Side-chain edits in a minibinder against a Streptomyces ester cyclase

A phenylalanine on a strand of the target, a Streptomyces ester cyclase, presents its ring among acidic and aliphatic neighbors. A glycine-rich loop and nearby helices complete the site, which faces a helical minibinder of 91 residues. All structures and binding outcomes described here are computed rather than measured.

Target sequence: MRDSRQRNDSDLRKHREELVLRHTAAVMSSAGRGPGGVCRVVPFDEQPLVGDDAVRRHFEAMLAAFPDLEHEVLAIHHTADVVILESRINGTQAADWQDIPNRGKRMELPVAVLSQFDGEFLVDGTLYYDRVVAARQLV

Starting binder sequence: GIDADYVKNLLYMTPDDDAERAYDFLAEKYGPPPVDVSGLTYDELLAEAAELERRIGSPEGDRMTDDEFHATALRYLALRAAAYEIRKAAQ

Predicted starting complex, target first:
């Protein structure tokens, strides 16, 4: 019984990590459900974007403005039911974005993704970043 | 409510290849009766799933009772699971 429980916990963490990374990869191609495993975006200096339409439009706008956008995973942390992804979203601006005029500058934006699980199923996901940091880089 | 947001998030973030497991998970949690979609064609499965998705994500979904909402969510997952099995079999 103890060996089965330890194996099941390790398998659960592996599954959760694979799902989070799968969603992260899908956001770069605008494919699949729940882009980035996220249903809420918190840019700190603006109102949170909540729900699948708002989040999808946010990522679509970002991909349109940064055609070379990539998501660089820096660290993955596991808690009892939350997977925390420390990442950097990188790209070169090629169109106006969030009222920031296009000046062709490169963005390297630290982000955190908190993915809430119930067992193997993702039931909440939040992207945090500081929009002021992004704006300062793109001046 | 909180329960509705939990279900909506699960539906939104569940990939098609996981829809059957998600159905089983929610059915065990909330205890609704089995859903049968075996008489539907691939196109009918997709059309009904799209309509249920629209209803769930609209103000109409906010007006559903808990029983209606859970039944709708379960049928939606069953439709997606069935459509996925057809696509998988064609590969």
């Amino acid at each position: 019984m103890r060996d089965s429980r330890q194996r099941n916990d390790s398998d659960l963490r592996k599954h959760r990590e694979e799902l989070v990374l799968r969603h992260t990869a899908a956001v770069m191609s605008s494919a699949g459900r729940g882009p980035g495993g996220v249903c809420r975006v918190v840019p700190f200096d603006e109102q949170p974007l909540v729900g699948d339409d708002a989040v999808r439009r946010h990522f679509e706008a970002m991909l349109a403005a940064f055609p070379d956008l990539e998501h660089e995973v820096l660290a993955i942390h596991h808690t009892a039911d939350v997977v925390i992804l420390e990442s950097r979203i990188n790209g070169t601006q090629a169109a106006d974005w969030q009222d920031i005029p296009n000046r062709g500058k490169r963005m390297e934006l630290p982000v955190a993704v908190l993915s809430q699980f119930d067992g193997e199923f993702l039931v909440d996901g939040t992207l945090y970043y500081d929009r002021v940091v992004a704006a300062r880089q793109l001046v | 409510g909180i329960d509705a947001d939990y279900v909506k998030n699960l539906l939104y973030m569940t990939p098609d290849d996981d829809a059957e497991r998600a159905y089983d998970f929610l059915a065990e949690k909330y205890g609704p009766p089995p859903v049968d979609v075996s008489g539907l064609t691939y196109d009918e499965l997709l059309a009904e799933a799209a309509e249920l998705e629209r209803r769930i994500g609209s103000p109409e979904g906010d007006r559903m009772t808990d029983d209606e909402f859970h039944a709708t969510a379960l049928r939606y997952l069953a439709l997606r699971a069935a459509a996925y099995e057809i696509r998988k079999a064609a590969q």

Each variant is built on, and compared with, the best design so far, called the template.

The first variant combines L to T at position 10 with L to E at position 11, in the binder's first helix. L10 rests against target V123, while L11 only grazes target R33. The variant is predicted to bind far worse, and no reliable complex emerges. Losing hydrophobic surface may be responsible, though neither edit is isolated.

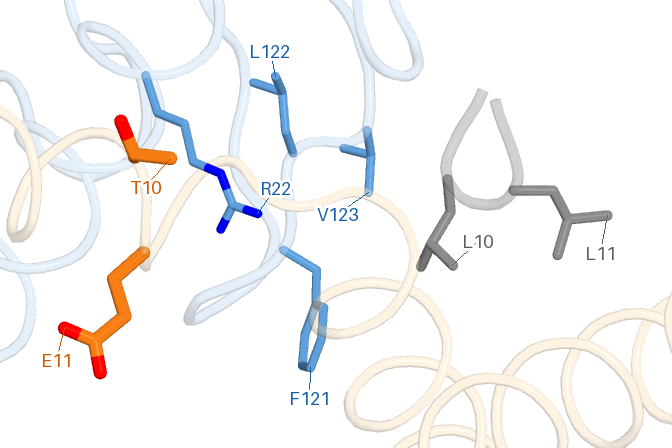
L to T at position 10 and L to E at position 11, overlaid on the template's pose near target F121 and V123, with old side chains gray, new ones orange and target residues blue. The close-ups each come from a single predicted structure, whose polar contacts are dashed; the text follows the consensus of the predictions, so the two can differ.

Y to V at position 6 is paired with D to Y at position 17. Y6 hydrogen-bonds to target D118 and touches target V123; D17, in the second helix, forms a salt bridge with target R22. With these edits, the binder is expected to hold the target far less firmly. Its placement becomes uncertain, plausibly because both polar links are removed together.

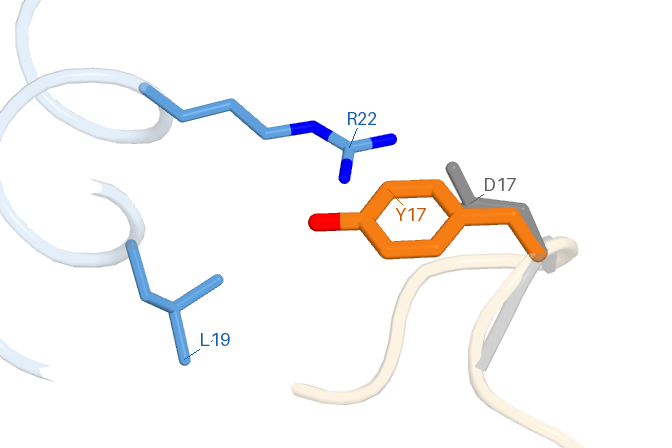
D to Y at position 17, overlaid on the template's pose near target L19 and R22.

A to S at position 22 alters a second-helix residue lying against target F121. This edit severely compromises predicted affinity, leaving no dependable pose. A hydroxyl may be costly to bury against the ring, where a methyl needs no hydrogen-bond partner.

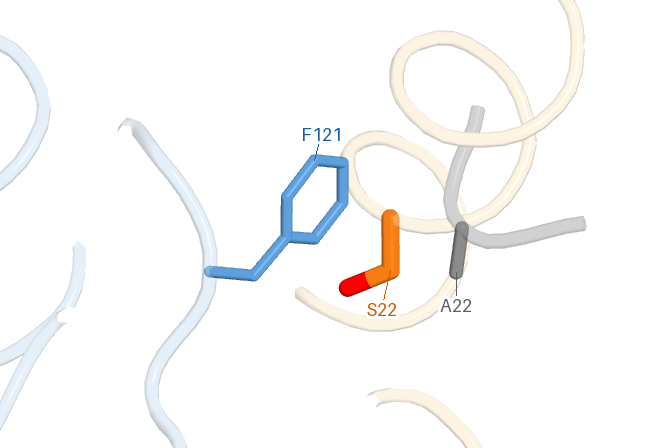
A to S at position 22, overlaid on the template's pose beside target F121.

Y to R at position 12 replaces a first-helix tyrosine that touches target G34, P35, C39 and D52 and shares a backbone hydrogen bond with G34. The modeled complex suggests much tighter binding, and this variant becomes the template. R12 gives up the G34 bond but forms a salt bridge with target D52 and hydrogen-bonds to the backbone of target G36 and V38. Its guanidinium group appears to satisfy both the acid and the exposed loop backbone. Binder L10 also gains contact with target F121.

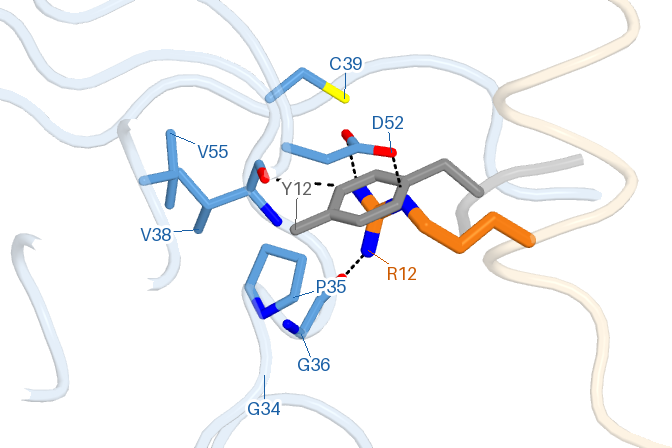
Y to R at position 12, with target P35, G36, V38 and D52.

F to I at position 25 removes a second-helix ring that lies against target D118 and F121. The resulting binder is a far weaker candidate in the prediction. I25 reaches only F121, and binder L10 loses that residue, although binder T14 and R21 gain contacts. The shorter, branched side chain probably cannot span the same surface.

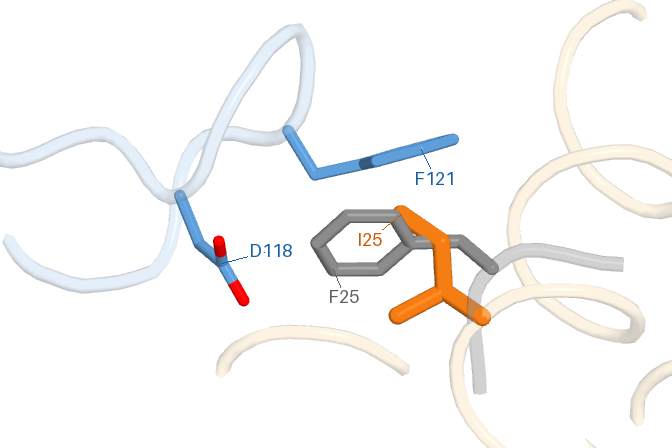
F to I at position 25, with target D118 and F121.

Y to I at position 6 accompanies N to D at position 9. Both original residues touch target V123, with Y6 hydrogen-bonding to target D118 and N9 to the V123 backbone. The predicted outcome is a large loss of affinity. No credible pose remains, perhaps because neither new side chain can donate a hydrogen bond.

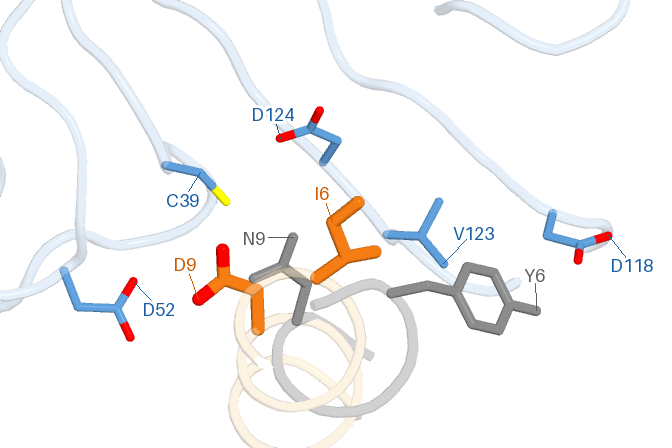
Y to I at position 6 and N to D at position 9, overlaid on the template's pose near target D118 and V123.

R to I at position 12 replaces the arginine that links target D52 with the glycine-rich loop. This variant is predicted to bind far worse. I12 still touches target P35 and D52, but the salt bridge and hydrogen bonds disappear, suggesting that packing alone is insufficient here.

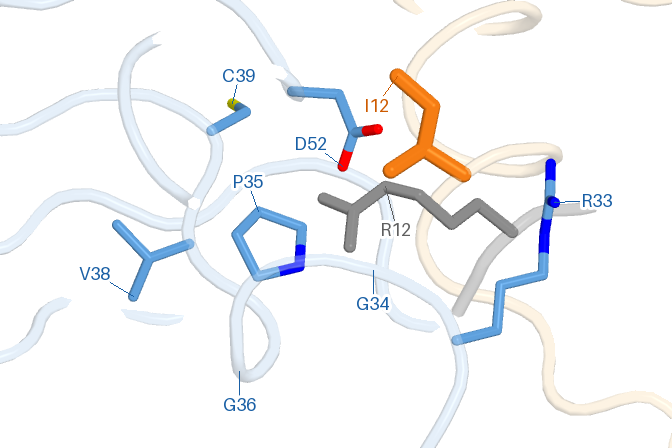
R to I at position 12, with target P35, G36, V38 and D52.

D to E at position 17 lengthens the acid paired with target R22. With this edit, the modeled binder holds the target more firmly, and E17 joins R12 in the template. The salt bridge persists, while binder T14 now meets target F121 and binder R21 settles against target E120. The extra methylene may let the charges pair while neighboring residues sit closer.

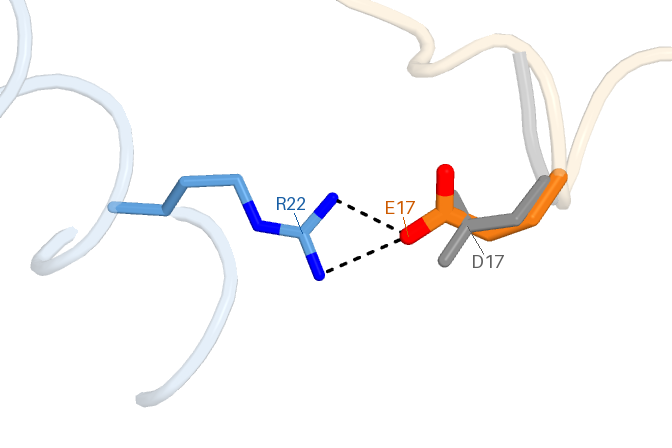
D to E at position 17, with target R22.

R to Y at position 12 returns tyrosine in place of the arginine bonded to target G36, V38 and D52. Introduced alongside E17, it greatly reduces computed affinity. Y12 only brushes target P35 and D52, again pointing to the value of arginine's charge and hydrogen bonds.

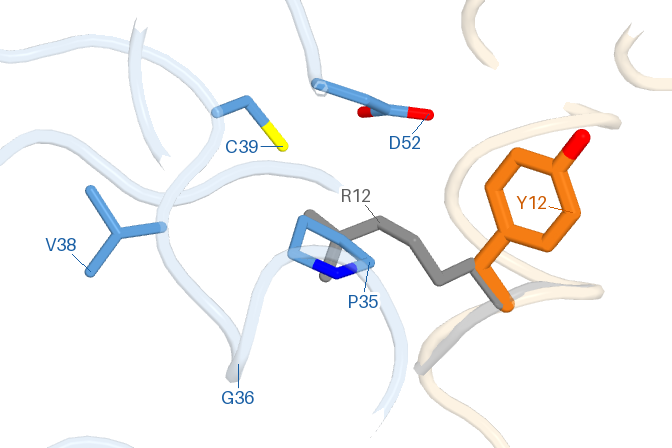
R to Y at position 12, with target P35, G36, V38 and D52.

A to W at position 22 puts an indole where a methyl meets target F121. Modeling suggests that this greatly loosens binding, and it yields no trustworthy arrangement. Crowding is a likely cause; taken with the serine variant, this suggests a need for something both small and nonpolar.

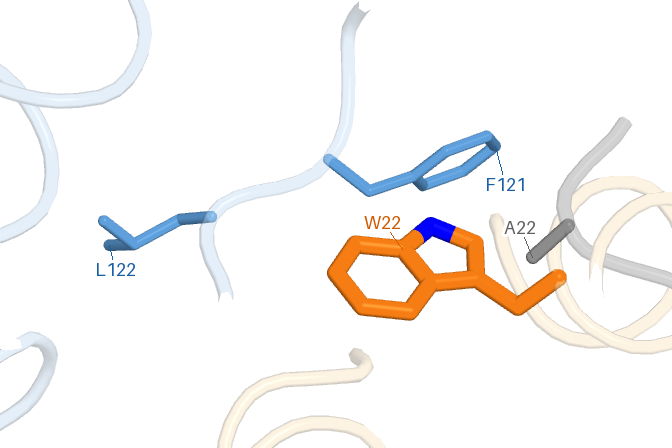
A to W at position 22, with target F121 and L122.

M to V at position 13 comes with E to Y at position 17. M13, ending the first helix, nestles among target H23, G37, C39, L122, V123 and D124, with a backbone hydrogen bond to H23; E17 pairs with target R22. This binder is a far weaker prospect by prediction and has no well-defined pose. Valine may be too short for the pocket, and tyrosine lacks the charge, but their effects cannot be separated.

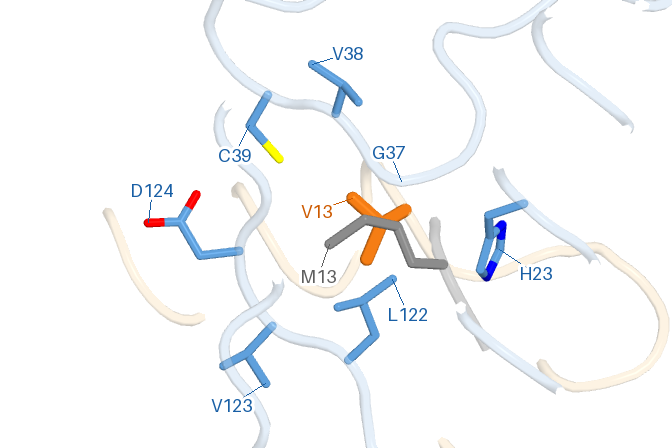
M to V at position 13, with target H23, G37, C39 and L122.

M to Y at position 13 is combined with D to M at position 18. M13 fills the pocket beside target H23, while D18 sits near the like charge of target E120. A large loss of affinity is predicted, with no reliable docking. Any relief of repulsion may be outweighed by the poor fit of a rigid ring at position 13.

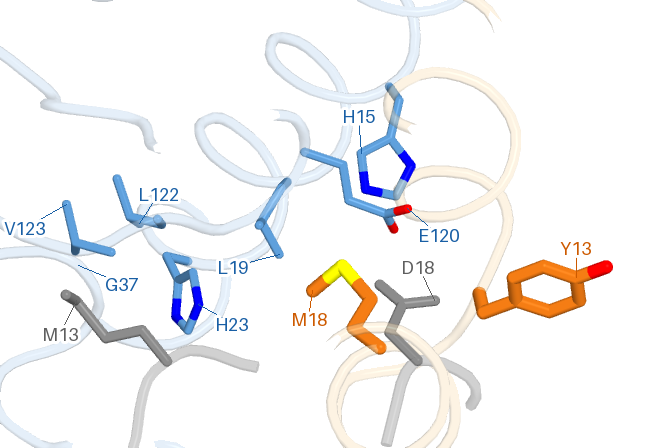
M to Y at position 13 and D to M at position 18, overlaid on the template's pose near target H23, E120 and L122.

M to L at position 13 and E to D at position 17 alter the same pocket residue and the partner of target R22. The variant is expected to bind far worse. L13 keeps the backbone hydrogen bond but lies against only G37 and L122 of the target, and binder R12 loses its bond to target G36. D17 retains the salt bridge, yet the contacts that arrived with E17 vanish, so both edits may contribute.

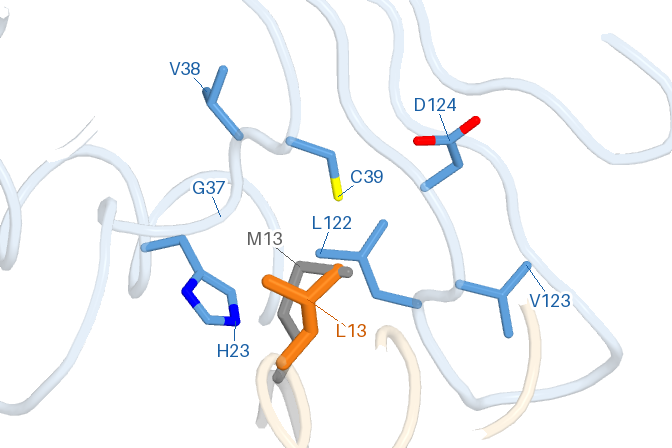
M to L at position 13, with target H23, G37, C39 and L122.

N to V at position 9 is joined by M to W at position 13. N9 touches target C39 and bonds to the backbone of target V123, both of which also line the pocket around M13. With these edits, the binder is predicted to hold the target less firmly. V9 keeps its packing without the hydrogen bond. W13 reaches target A26, P35 and G36 but leaves C39, V123 and D124, and binder R12 loses its loop contacts, possibly displaced by the indole.

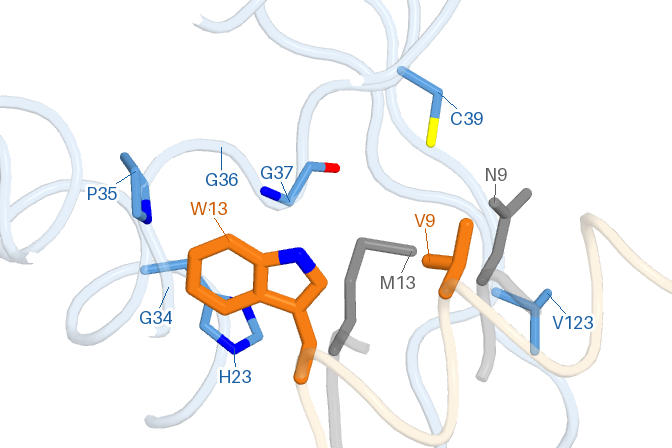
N to V at position 9 and M to W at position 13, with target H23, P35, G36 and V123.

R to Y at position 12 and E to I at position 17 replace the salt-bridge partners of target D52 and R22. Together they severely compromise modeled affinity. Y12 makes no lasting contact, and I17 lies against target F121. Binder T14 gains a hydrogen bond to the backbone of target L122, apparently too little to offset the missing charge pairs.

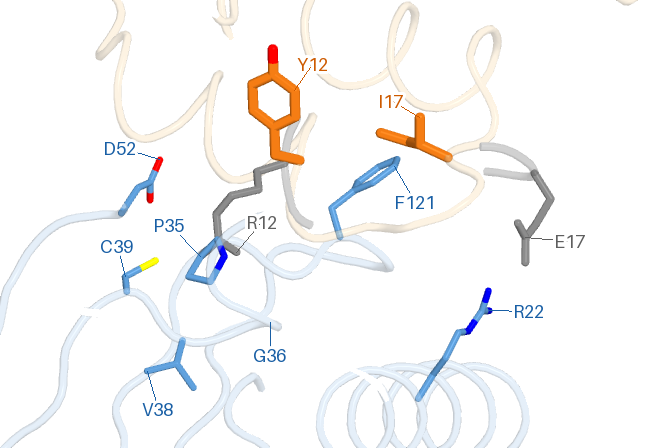
R to Y at position 12 and E to I at position 17, with target R22, D52 and F121.

Y to A at position 23, in the second helix, is paired with P to I at position 33, in a loop. Neither original residue has a persistent contact with the target. The modeled complex suggests much tighter binding, and both edits enter the template. The new residues likewise make no lasting contact, while binder N9 and T14 lose their contacts with target C39 and F121, respectively. The contacts do not explain the gain; an effect on the binder's own fold is possible, and neither edit can be credited alone.

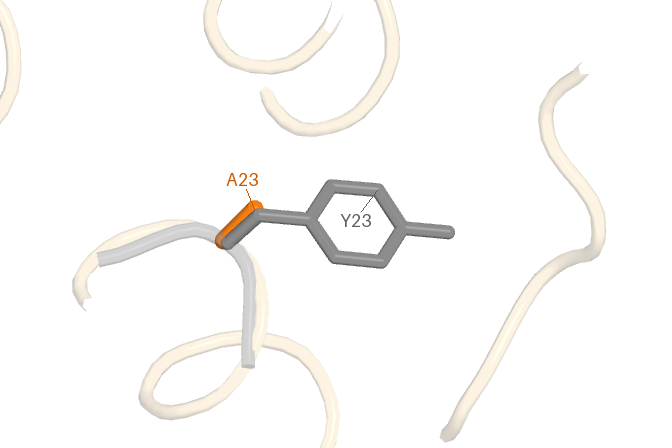
Y to A at position 23, with no target residue close enough to be drawn.

Y to F at position 6 removes the hydroxyl that bonds to target D118. This binder is predicted to be a weaker candidate than the template. F6 still lies against target D118 and V123, but the hydrogen bond is gone, as is the salt bridge from binder K29 to D118. The hydroxyl may therefore help organize the polar contacts around this acid.

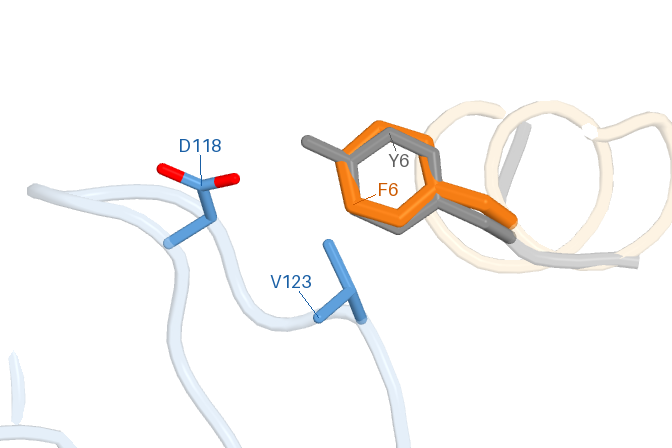
Y to F at position 6, with target D118 and V123.

The best design overall carries Y to R at position 12, D to E at position 17, Y to A at position 23 and P to I at position 33. It is predicted to bind far better than the starting design, with a confidently modeled interface.

Final binder sequence: GIDADYVKNLLRMTPDEDAERAADFLAEKYGPIPVDVSGLTYDELLAEAAELERRIGSPEGDRMTDDEFHATALRYLALRAAAYEIRKAAQ

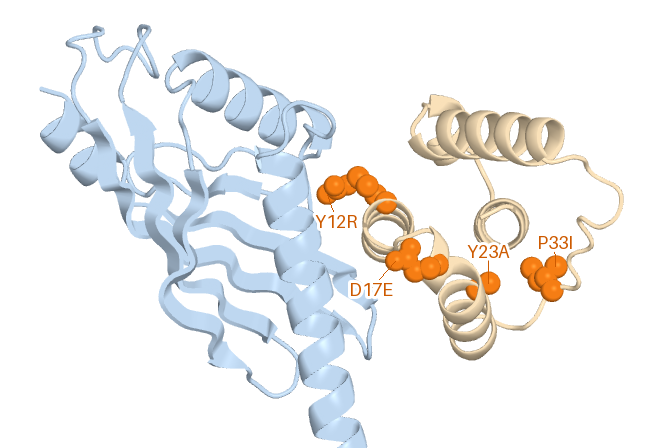
The whole final complex, with the target pale blue, the binder pale orange and side chains that differ from the start as orange spheres.

The predictions favor an interface carried by the binder's first two helices. On the first, they favor tyrosine at position 6 to hydrogen-bond with target D118, and arginine at position 12 to engage target D52 and the loop backbone. Flexible methionine at position 13 appears to suit the pocket between target H23 and L122, supported by asparagine at position 9 and leucine at position 10 against target V123, although these positions are varied only in paired edits.

On the second helix, the predictions favor glutamate over aspartate at position 17, opposite target R22, with a small nonpolar alanine at position 22 and a phenylalanine at position 25 against target F121. Binder R21 and K29, never varied, complement target E120 and D118. Away from the interface, binder A23 and I33 are favored as a pair. The changes to avoid, by these predictions, are added bulk or polarity at position 22, branched or aromatic replacements at position 13, loss of the ring at position 25, and loss of the polar groups that meet target D118, D52 and R22.